This site on RaiA, a ribosome-associated translation inhibitor from Candidatus Saccharibacteria, posed a problem of mixed chemistry. Its largely helical surface put lysines and carboxylates beside leucines and a tyrosine, so a nanobody had to cover greasy patches without stranding charged groups away from water.

Target sequence: MIKTIQIDGVHTKLNKDLELYVHKKIGTLDRFTSRKSRESVKADVKLKEAKGKDKSKRFTCEVIVRLPKERITVHEKASSFLEAIDLSEDKLKTRLKKYKEKHGDPKLHRRIINRLKNSR

Starting nanobody: EVQLVESGGGTVQPGGSLRLSCEVSGTISSSYIMGWDRQAPGKQRELVATILSSGSTSYADSVKGRFAISRDKDKNTVYLEMNNLKPEDTAVYYCDVPQFVGSSGPYESSWGQGTQVTVSS

Here is the predicted structure of the unmutated complex.
């Protein structure tokens, strides 16, 4: 679990169900980081509700994940907060795996590159 | 101090169905969500389904259209209906009840001992 998660609502009132859902979905993403990074991972989550005609983009989840060597930011818009959080999780998984490949174990990095070369 | 008891697991053939139950007891805050995770041997724990107090649900892509989560809010019980079961659904299934301790306390997640689901011919 990411031990430091800040959750804020922008133009919306957060309820505890949404906060719990953020902890469950975003808070478990430390498992996609190296063992050395896991204790220092921090996340800032903003849940935003917009006004306007496009109901499919009314809700935004913005997540900033702070890591030792860089920070990863994702923004996802959707027709509900649950969907926006789910989309943010999916994108963050991909970005965290790339961070681990870039800054992680040199042997693991070499093995991943070799596998990609052989997948053709 | 929350206690969770999963039940309803078993062995079925591919295409079969099972219904899992989780009874939740002990001190539960006024706000919580409920869900099911699973873990197959040698694999990481995977989120399967979540239900919010509003009734809103979310599912893993691998189970959408086959599994349905529901709750009996009067009994603090969550169910997982599993249909069209496949060998890749074989795992220990855990009930999860994320909550904040007290009204504003820290996030905690509670798990039971799990129930085994085995799908094999």
């Amino acid at each position: 679990m990411i031990k430091t998660i800040q959750i804020d609502g922008v133009h919306t009132k957060l309820n505890k169900d949404l906060e719990l859902y953020v902890h469950k979905k975003i808070g478990t993403l430390d498992r996609f980081t190296s063992r050395k990074s896991r204790e220092s991972v921090k996340a800032d989550v903003k849940l935003k509700e917009a006004k306007g005609k496009d109901k499919s983009k009314r809700f935004t989840c913005e997540v900033i994940v702070r890591l030792p060597k860089e920070r990863i930011t994702v923004h996802e818009k959707a027709s509900s907060f649950l969907e926006a959080i789910d989309l943010s999780e999916d994108k963050l998984k991909t970005r965290l795996k790339k961070y681990k490949e870039k800054h992680g174990d040199p042997k693991l990095h070499r093995r991943i590159i070799n596998r990609l070369k052989n997948s053709r | 101090e929350v206690q969770l008891v999963e039940s309803g697991g078993g062995t079925v053939q591919p295409g079969g169905s099972l219904r899992l139950s989780c009874e939740v007891s002990g001190t539960i805050s006024s706000s919580y969500i409920m869900g099911w995770d699973r873990q197959a041997p040698g694999k990481q724990r995977e989120l399967v389904a979540t239900i919010l107090s509003s009734g809103s649900t979310s599912y893993a892509d691998s189970v959408k259209g086959r599994f349905a989560i529901s709750r009996d809010k009067d009994k603090n019980t969550v169910y997982l209906e599993m249909n069209n079961l496949k060998p890749e659904d074989t795992a220990v299934y855990y009930c999860d009840v994320p909550q904040f301790v007290g009204s504003s306390g820290p996030y905690e997640s509670s798990w039971g001992q799990g129930t085994q689901v085995t799908v094999s011919s």

Numbering is sequential along each chain, with no antibody scheme applied. All structures and outcomes here were computed from models of the interface, and none was measured.

## Positions 52 and 54

Mutating leucine 52 to proline and serine 54 to aspartate was predicted to be very harmful. The nanobody's Leu52, in CDR2, had rested against target Asp17 and Leu82, and its Ser54 had grazed Asp17. The variant could not be placed reliably. Proline may have distorted the loop, or the new carboxylate may have repelled Asp17.

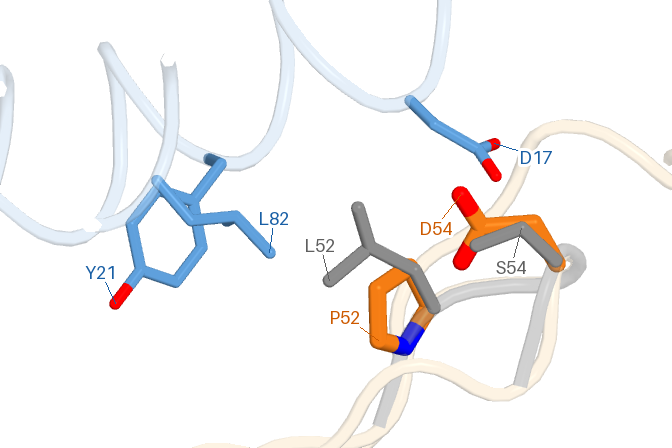
Leucine 52 to proline and serine 54 to aspartate, overlaid on the earlier pose near target Asp17, Tyr21 and Leu82, with old side chains gray, new ones orange and target residues blue. Throughout, dashed lines are the polar contacts of just the one model drawn; some don't hold up in repeat predictions, and the text doesn't count them.

## Positions 58 and 99

With serine 58 to asparagine and glutamine 99 to glutamate, the design came out far behind in the prediction. In CDR2, Ser58 had hydrogen-bonded to target Tyr21 and Asp86, while Gln99 in CDR3 only brushed target Leu20. No dependable pose emerged, perhaps because asparagine could not reproduce the short hydroxyl's geometry.

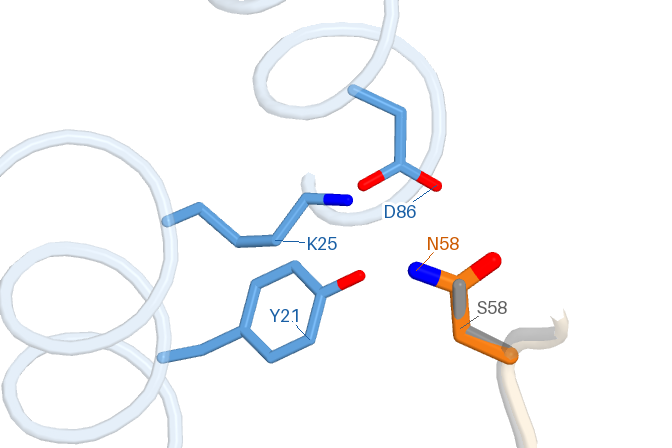
Serine 58 to asparagine, overlaid on the earlier pose, with target Tyr21, Lys25 and Asp86.

## Position 103

Serine 103 to glutamate was predicted to do great harm. This CDR3 serine had made a backbone hydrogen bond with target Lys16. Glutamate might seem a natural partner for lysine, but the binding mode became uncertain, and the contacts did not reveal why.

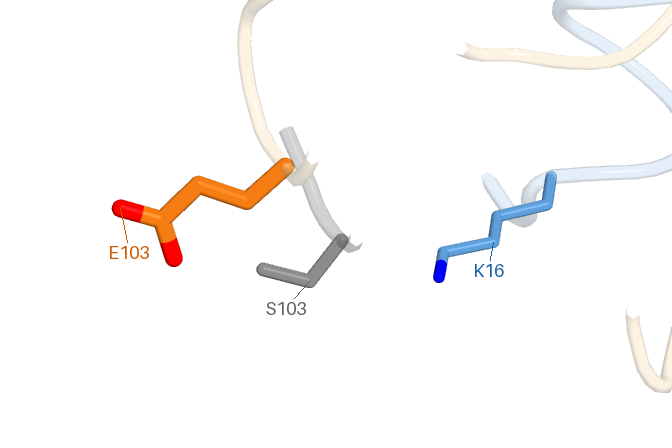
Serine 103 to glutamate, with target Lys16.

## Positions 31 and 107

Serine 31 to isoleucine plus tyrosine 107 to glutamine fell far behind in the prediction. Ser31 in CDR1 had touched target Lys16, and Tyr107 in CDR3 had covered target Met1, Leu20 and His23. The model found no convincing arrangement. Losing the broad ring was a plausible cause, though the isoleucine could have contributed.

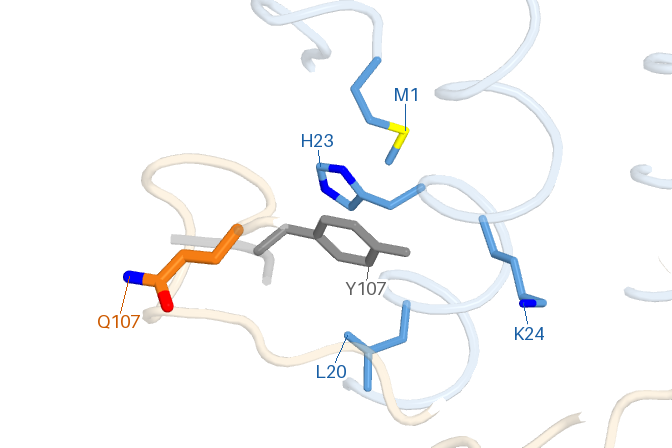
Tyrosine 107 to glutamine, overlaid on the earlier pose, with target Met1, Leu20, His23 and Lys24.

## Position 53

The prediction put serine 53 to arginine far behind. Ser53 in CDR2 had held target Asp17 with two hydrogen bonds, one involving backbone. Despite the complementary charge, the variant had no trustworthy pose, suggesting that a long side chain suited this close approach poorly.

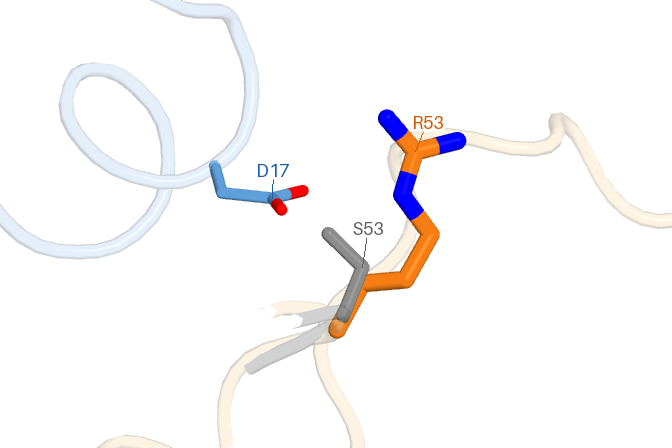
Serine 53 to arginine, with target Asp17.

## Positions 56 and 58

Serine 56 to arginine with serine 58 to tryptophan was predicted to be severely harmful. Ser56 in CDR2 had only skimmed target Leu82, and tryptophan removed the hydroxyl that linked Ser58 to target Tyr21 and Asp86. Placement was again uncertain, and either large residue could have been responsible.

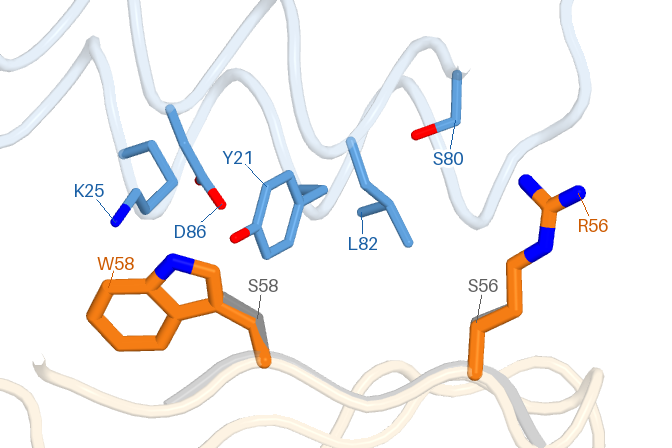
Serine 58 to tryptophan and serine 56 to arginine, overlaid on the earlier pose, with target Tyr21, Lys25, Ser80, Leu82 and Asp86.

## Positions 53 and 98

Serine 53 to threonine and proline 98 to tryptophan came out ahead in the prediction. Thr53 kept the backbone bond to target Asp17 and traded the other hydrogen bond for packing. In CDR3, Pro98 had hardly reached target Leu20 and Lys24, whereas Trp98 lay against Met1, Lys24 and Thr28.

The salt bridge from framework Asp37 to target Lys24 disappeared. The indole may have compensated by covering the lysine's hydrocarbon stem, although neither mutation was tested alone. This design became the template, the basis for further mutations.

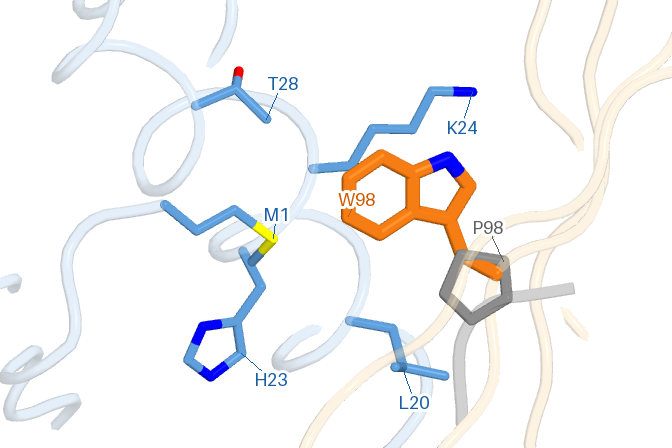
Proline 98 to tryptophan, with target Met1, Leu20, His23, Lys24 and Thr28.

## Positions 52 and 57

Leucine 52 to phenylalanine with threonine 57 to isoleucine was predicted to be harmful. Phe52 kept target Asp17 and Leu82 but exchanged Leu18 for Tyr21. CDR2 position 57 remained marginal to Leu82, and framework Gln44 picked up target Phe32. The flat ring may have fitted less well than branched leucine.

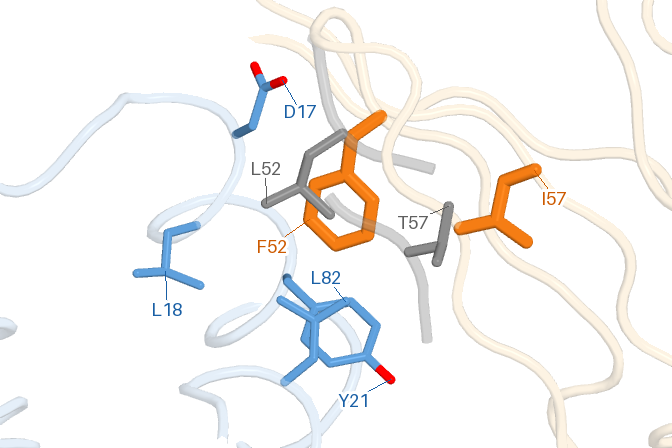
Leucine 52 to phenylalanine and threonine 57 to isoleucine, with target Asp17, Leu18, Tyr21 and Leu82.

## Positions 52 and 98

Combining leucine 52 to methionine with tryptophan 98 to tyrosine left the design far behind in the prediction. Leu52 had contacted target Asp17, Leu18 and Leu82, and Trp98 had contacted Met1, Lys24 and Thr28. Both mutations looked conservative, yet no reliable complex resulted, hinting that shape mattered at one or both positions.

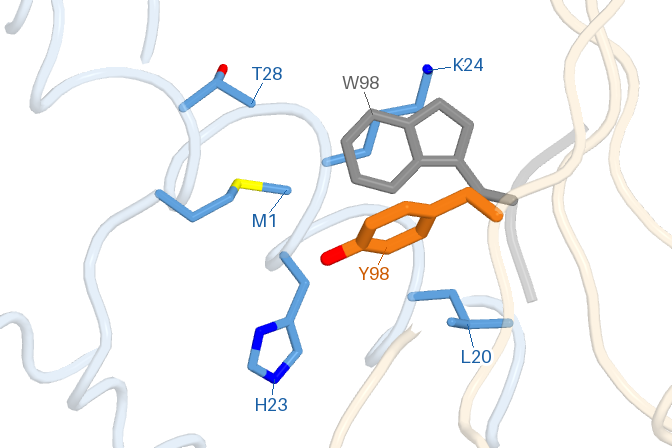
Tryptophan 98 to tyrosine, with target Met1, Leu20, His23, Lys24 and Thr28.

## Position 52

On its own, leucine 52 to tyrosine was predicted to be very harmful. The model could no longer settle on a pose. A rigid ring with a polar tip probably did not suit leucine's place among target Asp17, Leu18 and Leu82.

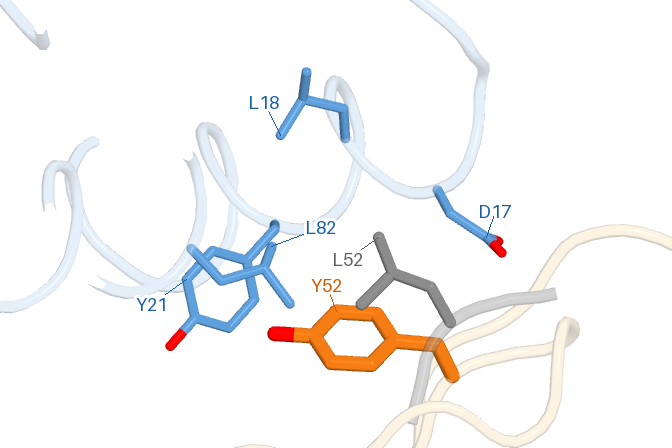
Leucine 52 to tyrosine, with target Asp17, Leu18, Tyr21 and Leu82.

## Positions 96 and 107

Aspartate 96 to serine and tyrosine 107 to leucine came out behind in the prediction. CDR3's Asp96 had formed a salt bridge with target Lys24, while Ser96 made no steady contact. Leu107 reached target Met1, Leu20 and Lys24 but gave up tyrosine's hydrogen bond and packing with His23. The nanobody's Ile33 and Leu47 also lost contacts. Either missing polar interaction could have mattered.

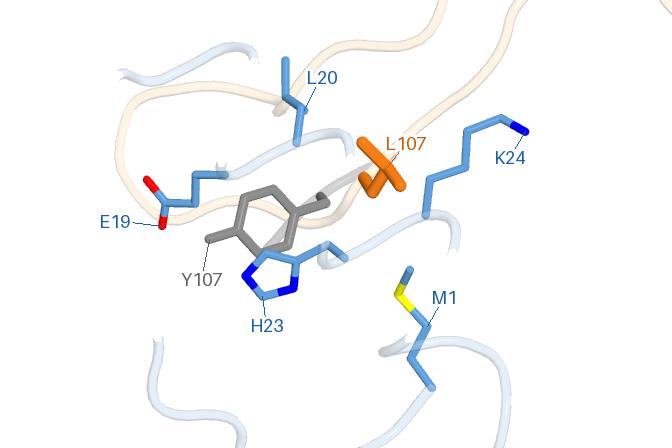
Tyrosine 107 to leucine, with target Met1, Glu19, Leu20, His23 and Lys24.

## Position 100

Phenylalanine 100 to tyrosine was predicted to be helpful. This CDR3 ring still lay across target Lys16, Glu19 and Leu20, and now hydrogen-bonded to Glu19. The nanobody's Trp98 also gained contact with Leu20. The added hydroxyl likely gave the carboxylate a partner at no cost in packing. This became the new template.

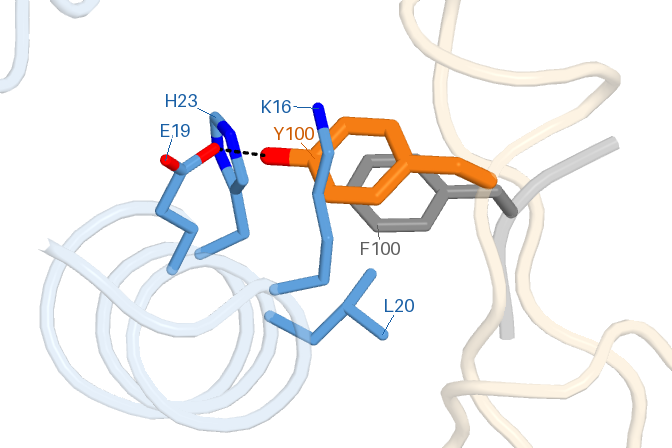
Phenylalanine 100 to tyrosine, with target Lys16, Glu19, Leu20 and His23.

## Positions 52 and 58

A large predicted drop followed leucine 52 to proline with serine 58 to tyrosine. These mutations replaced the leucine touching target Asp17, Tyr21 and Leu82 and the serine bonded to Tyr21 and Asp86. With no credible pose, their effects could not be separated.

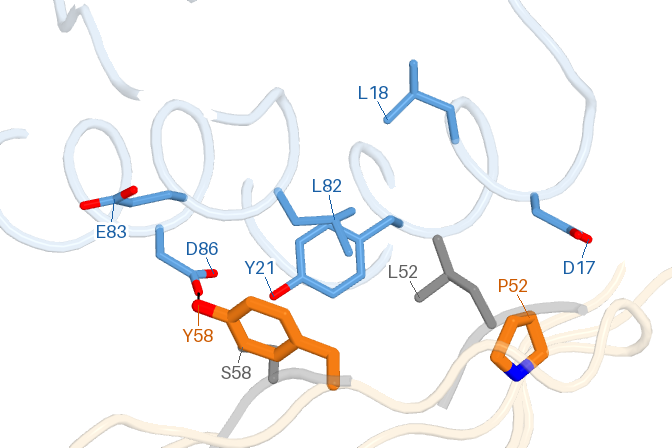
Serine 58 to tyrosine and leucine 52 to proline, overlaid on the earlier pose, with target Asp17, Leu18, Tyr21, Leu82, Glu83 and Asp86.

## Positions 35 and 109

The prediction placed glycine 35 to leucine with serine 109 to threonine ahead. Gly35 in CDR1 had scarcely met target Lys24, but Leu35 packed against it. CDR3 position 109 had no steady target contact either way.

Elsewhere on the nanobody, Ser56 gained target Leu82, Ile33 lost Tyr21 and Lys24, and Thr50 lost a hydrogen bond to Lys24. Filling space beside the lysine was a plausible explanation, though the leucine was not tested alone. Both mutations entered the template.

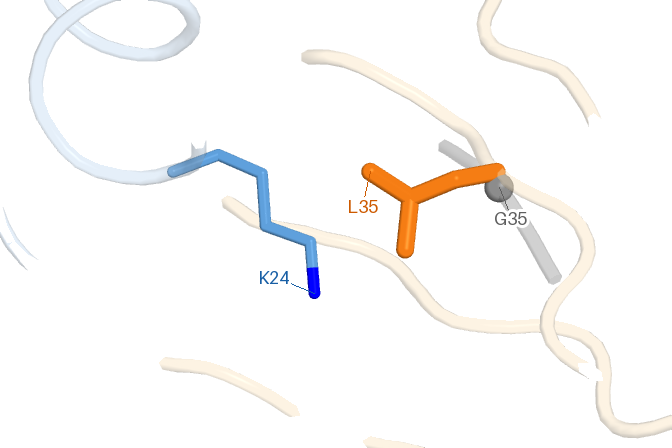
Glycine 35 to leucine, with target Lys24.

## Positions 53 and 100

Threonine 53 to lysine with tyrosine 100 to asparagine was predicted to be highly harmful. Lys53 preserved threonine's contacts with target Asp17 but added no salt bridge. Asn100 only grazed target Leu20, giving up Lys16 and Glu19, and the nanobody's Leu35 and Leu47 came off target Lys24. The contacts pointed toward the missing ring, without clearing the lysine.

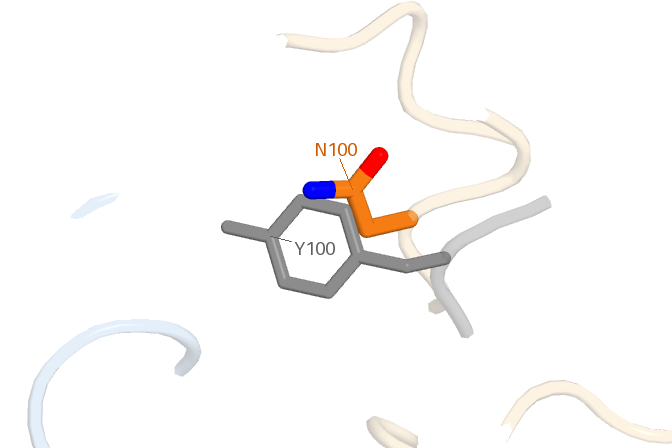
Tyrosine 100 to asparagine, with the old binder overlaid on the new pose and no target residue near enough to draw.

## Position 52 revisited

Leucine 52 to phenylalanine, this time alone, came out far behind in the prediction. Phe52 retained target Asp17, Tyr21 and Leu82 but lost Leu18. Its CDR2 neighbors suffered too: Thr53 lost packing on Asp17, Ser54 lost a backbone bond to it, and Ser56 left Leu82. The ring seemed to unseat the loop, which new CDR3 contacts with target His23 and Thr28 did not offset.

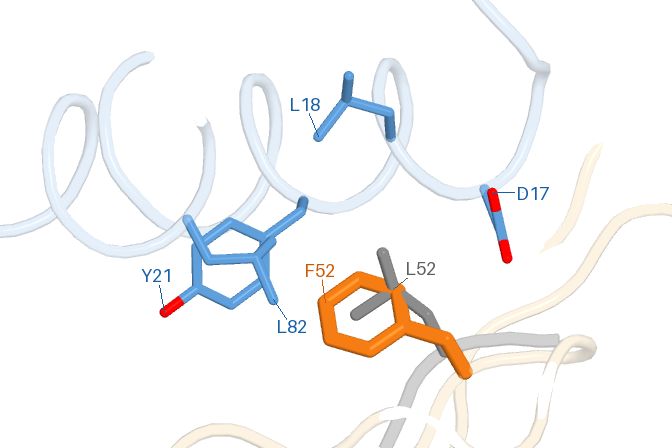
Leucine 52 to phenylalanine, with target Asp17, Leu18, Tyr21 and Leu82.

## Positions 98 and 100

Tryptophan 98 to tyrosine and tyrosine 100 to arginine were together predicted to be harmful. Tyr98 touched target Leu20 and Lys24 but lost Met1 and His23. Arg100 formed no salt bridge with target Glu19 and merely brushed Leu20. The nanobody's Thr53 and Ser54 gained hydrogen bonds to target Asp17, apparently too little to make up for the reduced aromatic cover.

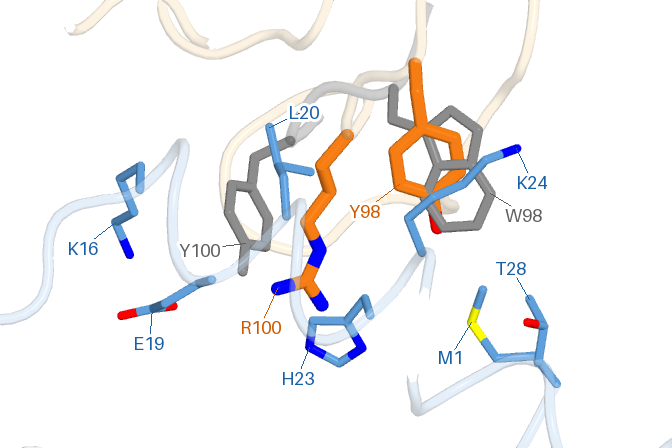
Tryptophan 98 to tyrosine and tyrosine 100 to arginine, with target Met1, Lys16, Glu19, Leu20, His23, Lys24 and Thr28.

## What the predictions favored

The best design carried glycine 35 to leucine, serine 53 to threonine, proline 98 to tryptophan, phenylalanine 100 to tyrosine and serine 109 to threonine. It came out far ahead of the starting nanobody in the prediction, with a confidently modelled interface.

Final sequence: EVQLVESGGGTVQPGGSLRLSCEVSGTISSSYIMLWDRQAPGKQRELVATILTSGSTSYADSVKGRFAISRDKDKNTVYLEMNNLKPEDTAVYYCDVWQYVGSSGPYETSWGQGTQVTVSS

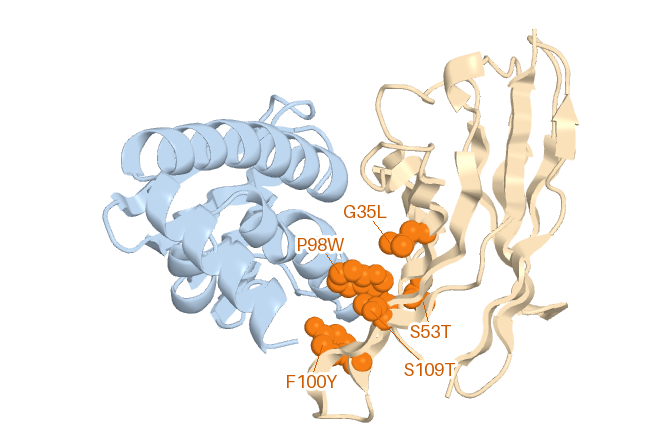
The whole final complex, with the target pale blue, the binder pale orange and side chains that differ from the start as orange spheres.

In CDR2, the predictions favored a compact fit: leucine at 52 against target Asp17, Leu18, Tyr21 and Leu82, a small hydroxyl residue at 53 beside Asp17, and serine at 58 bonding to Tyr21 and Asp86. In CDR3 they favored aromatics: tryptophan at 98 over target Met1, His23 and Lys24, tyrosine at 100 bonding to Glu19, and tyrosine at 107 over Met1, Leu20 and His23. The nanobody's Leu35 and Leu47 added nonpolar cover for target Lys24, and its Ile33 did so for Leu20. The preferences at 35, 58, 98 and 107 rested only on paired mutations.

The predictions argued against aromatics at 52, larger residues at 58, and giving up the CDR3 rings. They also discouraged adding a long charged side chain simply because an opposite charge lay nearby, since every such design at 53, 100 or 103 came out behind.